# Side-chain swaps in a minibinder against a DinB family protein

## The starting design

The starting design was an 86-residue, three-helix minibinder set against a DinB family protein from Alicyclobacillus. All structures and outcomes here came from computation, and no affinity was measured.

Target sequence: MNDVQQFVQHWWSHRQVLSELLQAIPEDKADFRPWEKAMSVTELAMHIASSAYKFVDSVANGRFEPGWDRPQAETLADARRILDEYTTKTRARLESLTPANLTDIVDGQAVFGFSAPGSVFLASALDHEIHHKGQLFVYARMAGAESVPFFSKR

Starting binder sequence: MSEEEEWKEEAKEWLEDLIEQLEKRLENIGDDDSDEADIIKTFFSSMANHLKQTIRMLEKASGENFEELASYINILRSAYSQFFSR

Backbone model:
Amino acid sequence: MNDVQQFVQHWWSHRQVLSELLQAIPEDKADFRPWEKAMSVTELAMHIASSAYKFVDSVANGRFEPGWDRPQAETLADARRILDEYTTKTRARLESLTPANLTDIVDGQAVFGFSAPGSVFLASALDHEIHHKGQLFVYARMAGAESVPFFSKR
Amino acid sequence: MSEEEEWKEEAKEWLEDLIEQLEKRLENIGDDDSDEADIIKTFFSSMANHLKQTIRMLEKASGENFEELASYINILRSAYSQFFSR
């Protein structure tokens, strides 16, 4: 199994949990925020989904462009649907990568002022998702979820 | 000192300087909670960690492993030349 395939399996073990976690949150808690300036449940889920796709898509394209928009979701049903759509396209984009994409330099100048190997962008995508998914576990319990999954899938 | 050892020292110093610049930028972002700042902090942290690992690999490298790593570091130096204007 090559390094891209290993990354995809690692990312998938976390993404599956993100989907389950969003299913565990009560339907009437779409707008829940743990404090006034925090993202809401749906905003956090959409932030994770769109940011992961942006990092991955940038590796495939060879550059990280400025300007990406977090999708909007008014309900948890909408957030779950949009997460599924992002999960499908992000996985497809990851599976299109080759080992060369991990070592090739991706142009990050416009946003970061720096360029880096694709592996740095993929590490960013996964670290960011794990971090925010950890936050979403706290959200879920505060919002009244009866149970939550373990943080990663086998 | 051999040519390989001199090259390693120069490369390490260059990598350490780049890491210092990335860490300063990470610190300067501070408390900004925007989506863009969140993404930038994540990237800078990942890149700094990658460069630190590259230095550790360089210190241990010999033979074919050194050649591969040196080629990679030269690609990085070319990509970041604008931060060290001539």
């Amino acid at each position: 199994m090559n390094d891209v395939q290993q990354f995809v399996q690692h990312w998938w073990s976390h993404r599956q949990v993100l989907s389950e976690l969003l299913q565990a949150i009560p339907e009437d808690k779409a707008d829940f925020r743990p404090w006034e300036k925090a993202m809401s449940v749906t905003e956090l889920a959409m932030h994770i989904a769109s940011s992961a796709y942006k990092f991955v898509d940038s590796v495939a394209n060879g550059r990280f462009e400025p300007g990406w928009d977090r999708p909007q979701a008014e309900t948890l049903a909408d957030a779950r649907r949009i997460l599924d759509e992002y999960t499908t396209k992000t996985r497809a984009r990851l599976e299109s990568l080759t080992p060369a994409n991990l070592t090739d330099i991706v142009d990050g100048q416009a946003v970061f002022g720096f360029s880096a190997p694709g592996s740095v962008f993929l590490a960013s995508a996964l670290d960011h998702e794990i971090h925010h998914k950890g936050q979403l576990f706290v959200y879920a319990r505060m919002a009244g979820a009866e149970s939550v999954p373990f943080f990663s899938k086998r | 000192m051999s040519e390989e050892e001199e090259w390693k020292e120069e490369a390490k110093e260059w990598l350490e300087d780049l890491i210092e610049q990335l860490e300063k930028r990470l610190e300067n972002i501070g408390d900004d909670d925007s989506d863009e700042a969140d993404i930038i902090k994540t990237f800078f942290s990942s890149m700094a960690n990658h460069l630190k690992q590259t230095i550790r690999m360089l210190e241990k490298a010999s033979g074919e492993n050194f050649e591969e790593l040196a080629s990679y570091i030269n690609i990085l130096r070319s990509a970041y030349s604008q931060f060290f204007s001539r």

Binder helix 2 made most of the contacts. Its Asp35 formed a salt bridge with target Arg70, and its Asp38 hydrogen-bonded to target His47, His128 and His132. Further along, Ile39 and Phe43 lay against a largely aromatic target surface that included Phe55, Trp68, Phe112, Phe114 and Phe121. Binder helix 1 reached the loop residue Phe114, while helix 3 covered target Ile105 and the stretch from Gly113 to Pro117.

Each variant was built on and compared with the reference, the best design up to that point. Swapped residues always belong to the binder.

## Phe43 to Arg

Phe43 to Arg greatly weakened the predicted interaction. The helix 2 phenylalanine had nestled among target Phe112, Phe114, Ala116, Val120 and Phe121, whereas the variant could not be placed reliably. Burying a charge in such nonpolar surroundings was probably too costly.

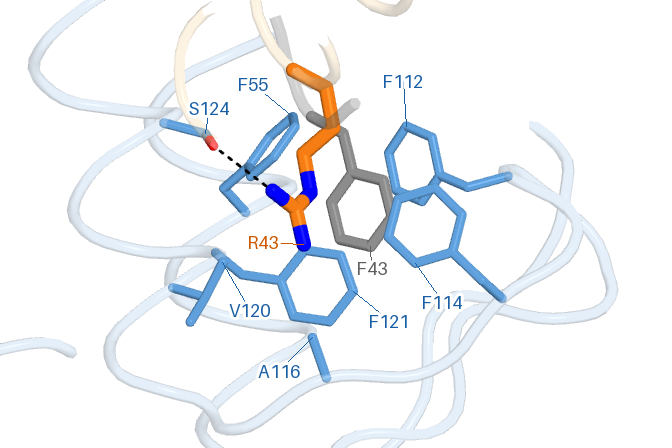
Phe43 to Arg, with the old side chain gray, the new one orange, and target residues including Phe112, Phe114 and Phe121 blue. Each close-up shows one of several predicted models, with close polar atoms joined by dashes; the description keeps to bonds found in a majority of the models.

## Ile40 to Val and Phe44 to Arg

Ile40 to Val with Phe44 to Arg severely impaired modelled binding. On helix 2, Val40 kept target Phe112 and added Val111. Arg44 still touched target Phe114 and hydrogen-bonded to the Phe112 backbone. These contacts did not explain the loss, though a charge beside aromatic rings may have been unwelcome. Neither swap was tested alone.

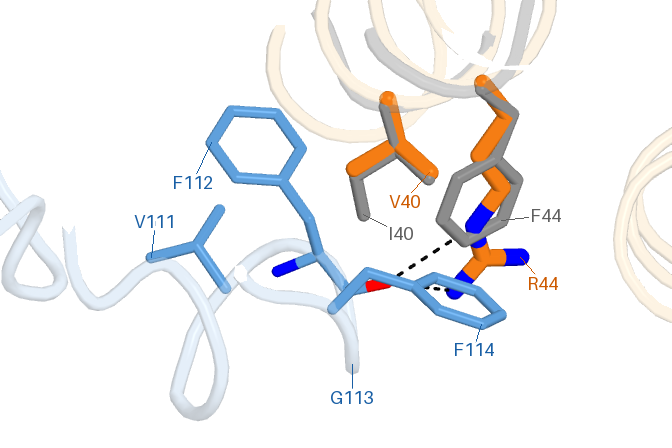
Ile40 to Val and Phe44 to Arg beside target Val111, Phe112 and Phe114.

## Leu18 to Ala

Following Leu18 to Ala, the binder was expected to hold the target less tightly. This helix 1 leucine had only grazed target Phe114, and alanine made no lasting contact. Binder Arg25 also lost Phe114, and Tyr80 lost its bond to the target Ser115 backbone. Bulk here may have supported the neighboring contacts.

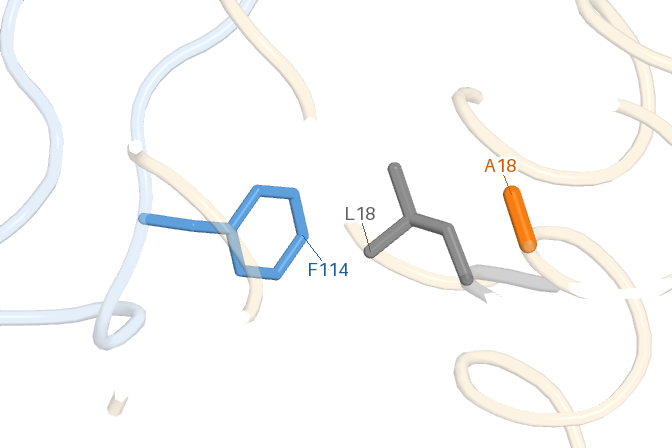
Leu18 to Ala near target Phe114.

## Ile39 to Val and Ala79 to Gly

The model's output for Ile39 to Val with Ala79 to Gly was much poorer binding. Val39 kept the same target partners, Phe55, Trp68, Phe112 and His128. Gly79 traded packing against target Ile105 for a backbone hydrogen bond to Gln109. A looser fit at 39 or a glycine-weakened helix 3 could each have been responsible.

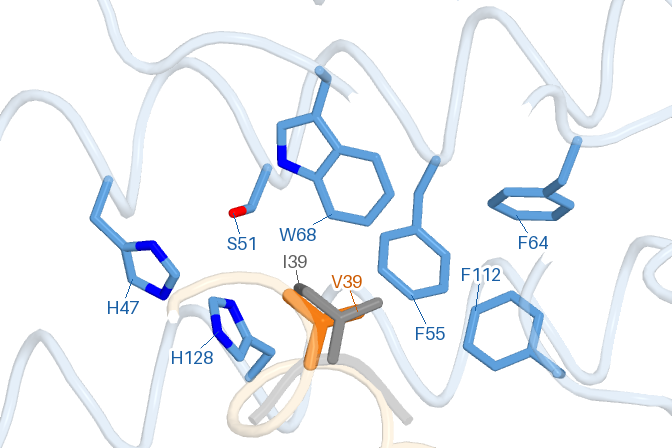
Ile39 to Val among target Phe55, Trp68, Phe112 and His128.

## Phe83 to Tyr

Phe83 to Tyr seemed to do little to predicted binding, and the reference stayed. Near the end of helix 3, the ring kept target Gly113, lost Phe114 and gained a hydrogen bond to Gln109. The polar gain may have offset the lost packing.

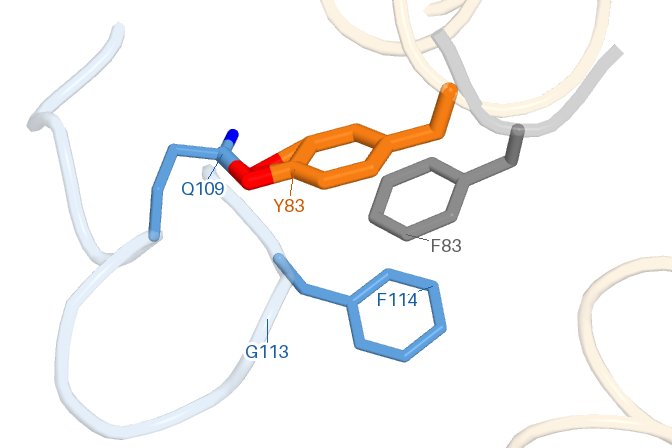
Phe83 to Tyr beside target Gln109, Gly113 and Phe114.

## Ala79 to Gln

Under Ala79 to Gln, computed affinity moved upward, and this variant became the reference. Alanine had touched target Ile105, whereas glutamine lay against Phe114 and hydrogen-bonded to the Ser115 backbone. Its length and amide probably let helix 3 reach an available backbone group. Elsewhere, binder Glu36 picked up target Trp68.

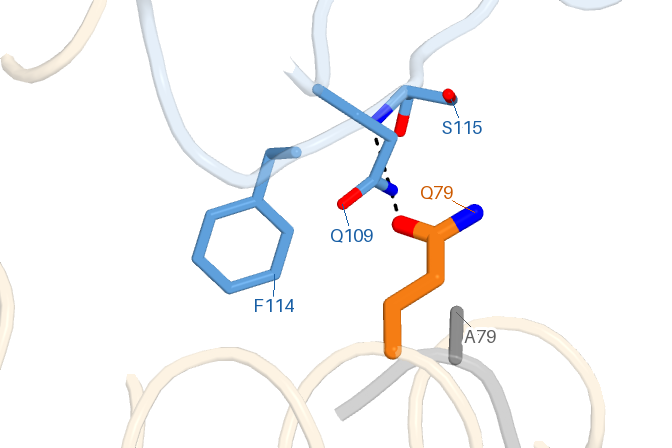
Ala79 to Gln near target Gln109, Phe114 and Ser115, with the old binder overlaid on the new pose.

## Phe43 to Ile

The main result of Phe43 to Ile was a far weaker predicted interaction. Isoleucine kept target Phe112, Phe114 and Phe121 but exchanged Ala116 and Val120 for Phe55 and Ser124. Being nonpolar was apparently not enough, since a branched chain fills space differently from a flat ring.

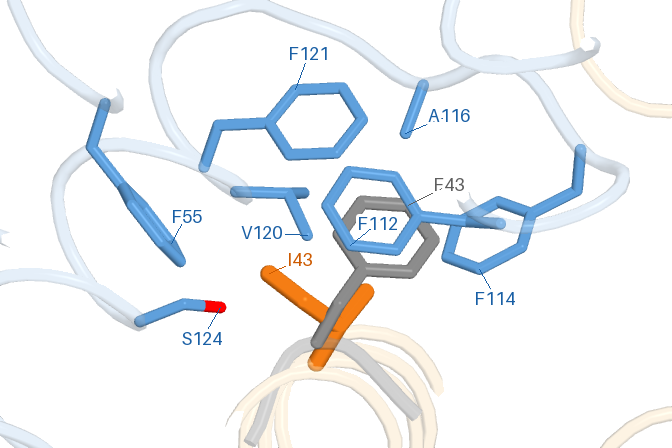
Phe43 to Ile among target Phe55, Phe112, Phe114, Val120 and Phe121.

## Asp35 to Glu and Phe44 to Tyr

Asp35 to Glu with Phe44 to Tyr improved modelled binding, and both swaps joined Gln79 in the reference. Glu35 kept the salt bridge to target Arg70 and still touched His47, though without a hydrogen bond. Tyr44 retained packing against target Phe112, bonded to its backbone and reached Phe114. Either the longer acid or the added hydroxyl could have helped.

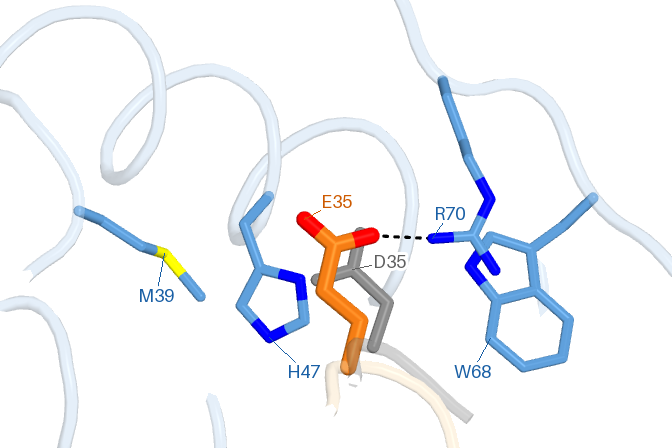
Asp35 to Glu near target His47, Trp68 and Arg70.

## Glu36 to Trp

Following Glu36 to Trp, the binder was predicted to bind much less tightly. Tryptophan kept this helix 2 position's contact with target Trp68 and added Val111, but binder Ser46 lost its hydrogen bond to target Ser124. The bulky ring may have shifted the helix, although the contacts alone did not account for so large a drop.

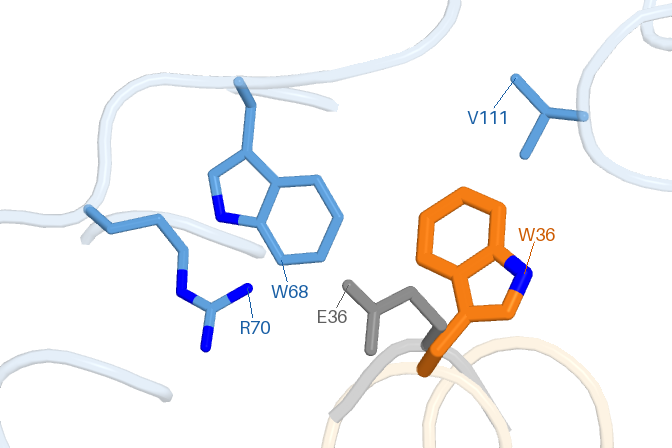
Glu36 to Trp beside target Trp68, Arg70 and Val111.

## Leu22 to Gln and Ile39 to Leu

For Leu22 to Gln with Ile39 to Leu, the model reported sharply impaired binding and no trustworthy arrangement of the complex. Leu22 had rested on target Phe114, and Ile39 on His47, Phe55, Trp68, Phe112 and His128. Added polarity on helix 1 or altered branching on helix 2 could have spoiled the fit.

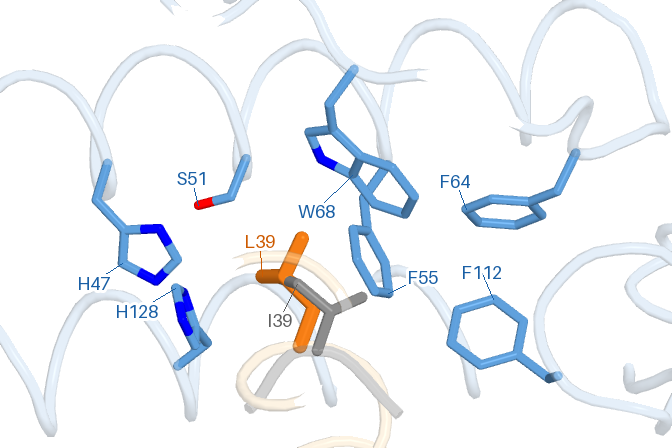
Ile39 to Leu among target His47, Phe55, Trp68, Phe112 and His128.

## Phe84 to Tyr

Phe84 to Tyr appeared to make no real difference to computed binding and was not kept. Neither ring at this helix 3 position touched the target consistently, so the hydroxyl presumably had little to gain or disturb.

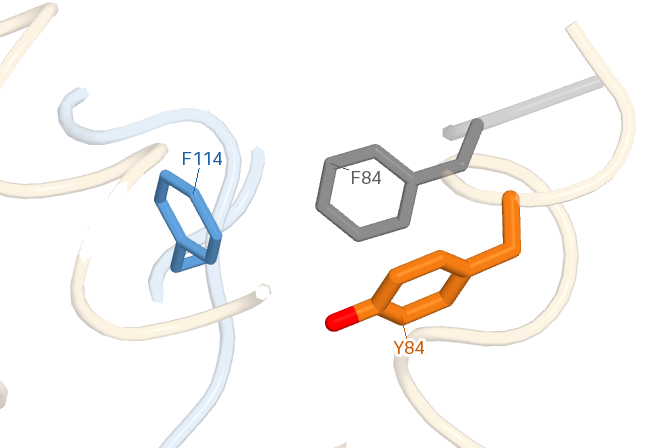
Phe84 to Tyr, shown with target Phe114.

## Thr42 to Ser and Phe43 to Val

Under Thr42 to Ser with Phe43 to Val, predicted affinity fell steeply. Ser42 stayed against target His128 and formed hydrogen bonds with Ser124. Val43 lost target Ala116 and Val120 and touched Phe55, as isoleucine had. That resemblance pointed to the missing ring, though the serine's share remained unknown.

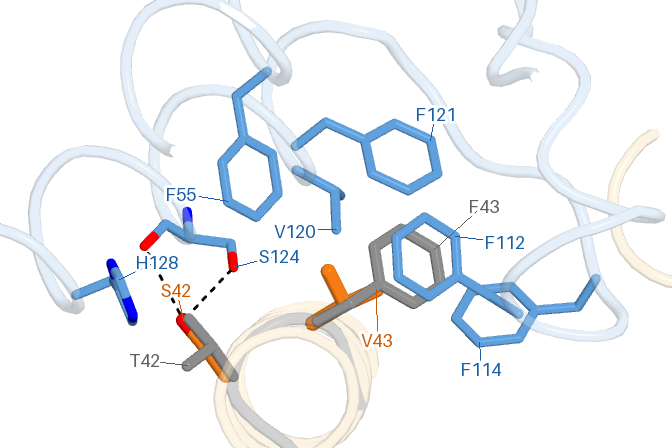
Thr42 to Ser and Phe43 to Val near target Phe112, Phe121, Ser124 and His128.

## Ile75 to Met

Ile75 to Met left the modelled interaction essentially alone, so isoleucine stayed. Both side chains reached from helix 3 to target Ile105, suggesting that this contact tolerated different nonpolar shapes.

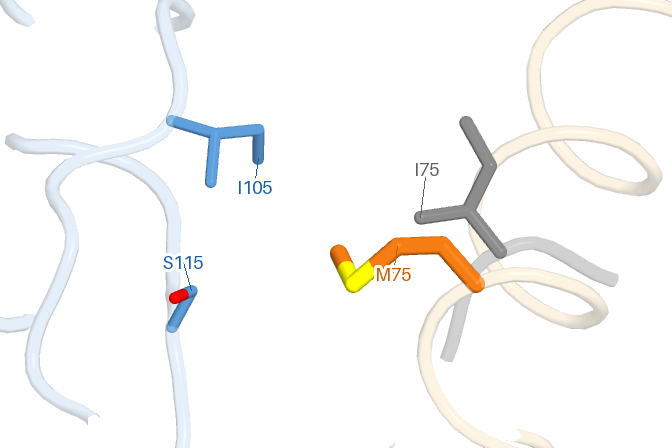
Ile75 to Met near target Ile105 and Ser115, with the old binder overlaid on the new pose.

## Asp38 to Asn

Asp38 to Asn deserved a look because it badly impaired predicted binding. Aspartate had hydrogen-bonded to target His47, His128 and His132, but asparagine held no stable contact. The two are nearly the same size, so the histidine cluster probably needed the charged carboxylate, whose oxygens can both accept hydrogen bonds.

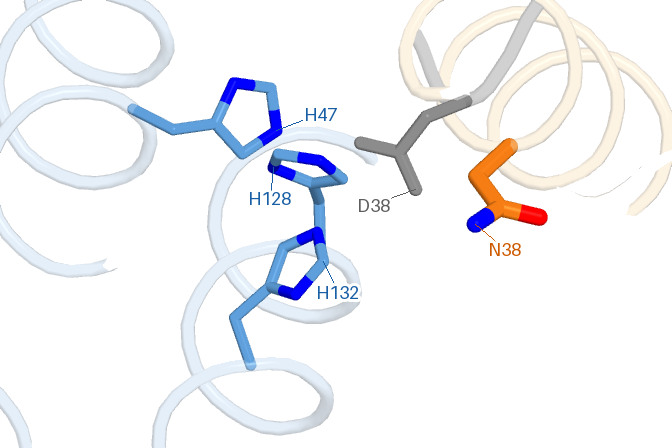
Asp38 to Asn facing target His47, His128 and His132.

## Glu35 to Lys

After Glu35 to Lys, the binder was expected to bind far more weakly. Lysine touched target Met39 and His47, but the salt bridge to Arg70 was gone. Both acids had formed that bridge, so replacing an attraction with a like charge was the probable cause.

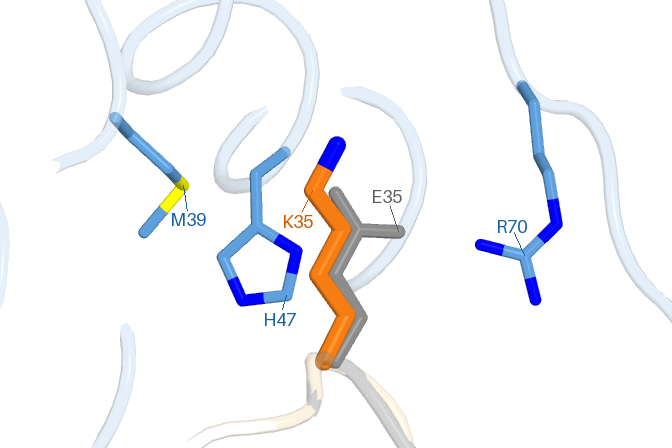
Glu35 to Lys near target Met39, His47 and Arg70.

## Phe43 to Tyr

The prediction for Phe43 to Tyr was greatly reduced binding. The ring lay against target Phe112, Phe114 and Phe121 but lost Ala116 and Val120, and its hydroxyl found no hydrogen-bond partner on the target. Together with the earlier swaps here, this suggested a pocket selective for both shape and nonpolar character.

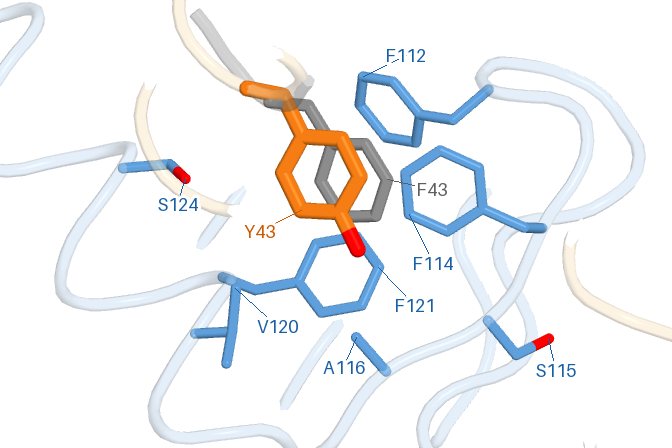
Phe43 to Tyr among target Phe112, Phe114, Ala116, Val120 and Phe121.

## Tyr44 to Phe and Ser46 to Ala

Tyr44 to Phe with Ser46 to Ala seemed to leave computed binding about level, and neither was carried forward. Phe44 still touched target Phe112 but lost Phe114 and the backbone bond. Ala46 stayed against target Ser124 without bonding to it. Unless the swaps offset each other, neither hydroxyl mattered much, hinting that Glu35 had driven the earlier joint gain.

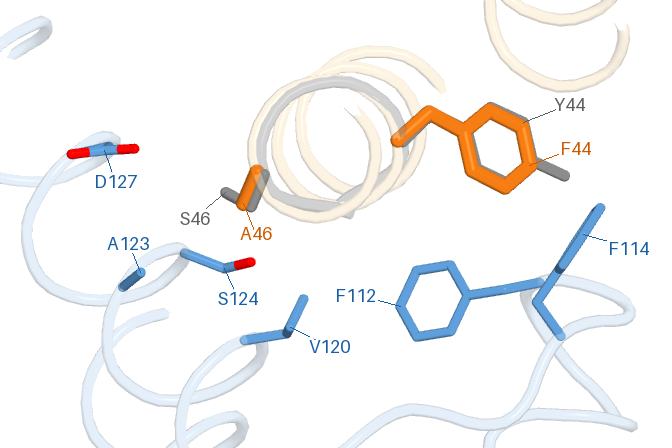
Tyr44 to Phe and Ser46 to Ala near target Phe112, Phe114 and Ser124.

## Leu18 to Phe

Under Leu18 to Phe, modelled affinity rose, and the variant became the reference. Like leucine, the ring contacted target Phe114, which binder Phe43 and Met47 now touched too. Binder Gln79 also gained a hydrogen bond to target Gln109. Given the loss with alanine, more bulk here plausibly tightened the packing around Phe114.

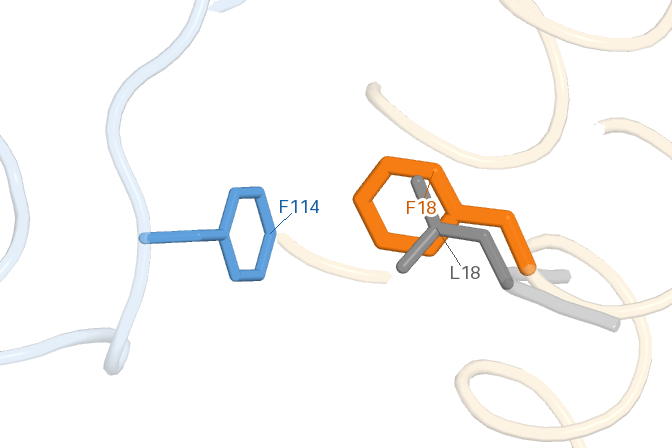
Leu18 to Phe beside target Phe114.

## Ile39 to His

The upshot of Ile39 to His was a much weaker predicted interaction. Histidine kept target Phe55, Trp68 and His128, added His47 and hydrogen-bonded to Ser51, but it lost Phe112, as did binder Tyr44. The new bond apparently could not pay for placing a polar ring where isoleucine had fitted.

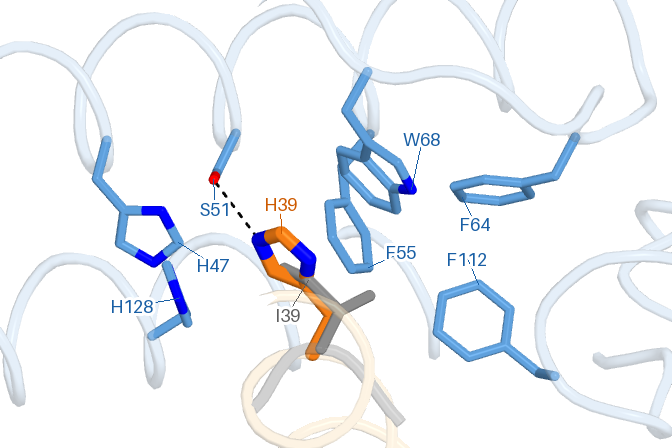
Ile39 to His among target His47, Ser51, Phe55, Trp68 and Phe112.

## The resulting design

The best design carried Leu18 to Phe, Asp35 to Glu, Phe44 to Tyr and Ala79 to Gln. Its interface was modelled with confidence, and its predicted binding was far better than that of the starting design.

Final binder sequence: MSEEEEWKEEAKEWLEDFIEQLEKRLENIGDDDSEEADIIKTFYSSMANHLKQTIRMLEKASGENFEELASYINILRSQYSQFFSR

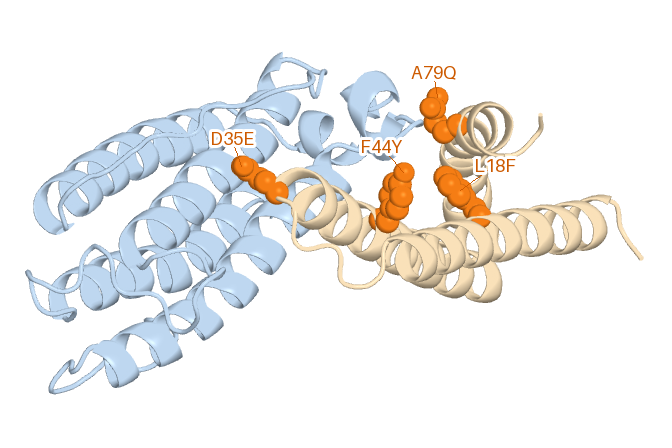
The whole final complex, with the target pale blue, the binder pale orange and the side chains that differ from the start as orange spheres.

## What this target wants from a binder

The predictions favored a helix 2 with acids at one end and closely fitted nonpolar residues after them. Binder position 35 needed a negative charge facing target Arg70, and position 38 an aspartate facing His47, His128 and His132. Position 43 did best as phenylalanine, among target Phe112, Phe114, Val120 and Phe121. Isoleucine was favored at 39, although valine and leucine were tried only alongside other swaps.

Around that core, the models preferred a large nonpolar residue at binder position 18 against target Phe114, and glutamine at 79 to reach Gln109 and the Ser115 backbone. Binder positions 44, 46, 75, 83 and 84 tolerated the conservative swaps tried.

The predictions argued against neutralizing binder position 38, reversing the charge at 35, placing tryptophan at 36 or shrinking 18. They also disfavored polar or reshaped side chains at 39 and 43, where new hydrogen bonds never made up for a changed fit.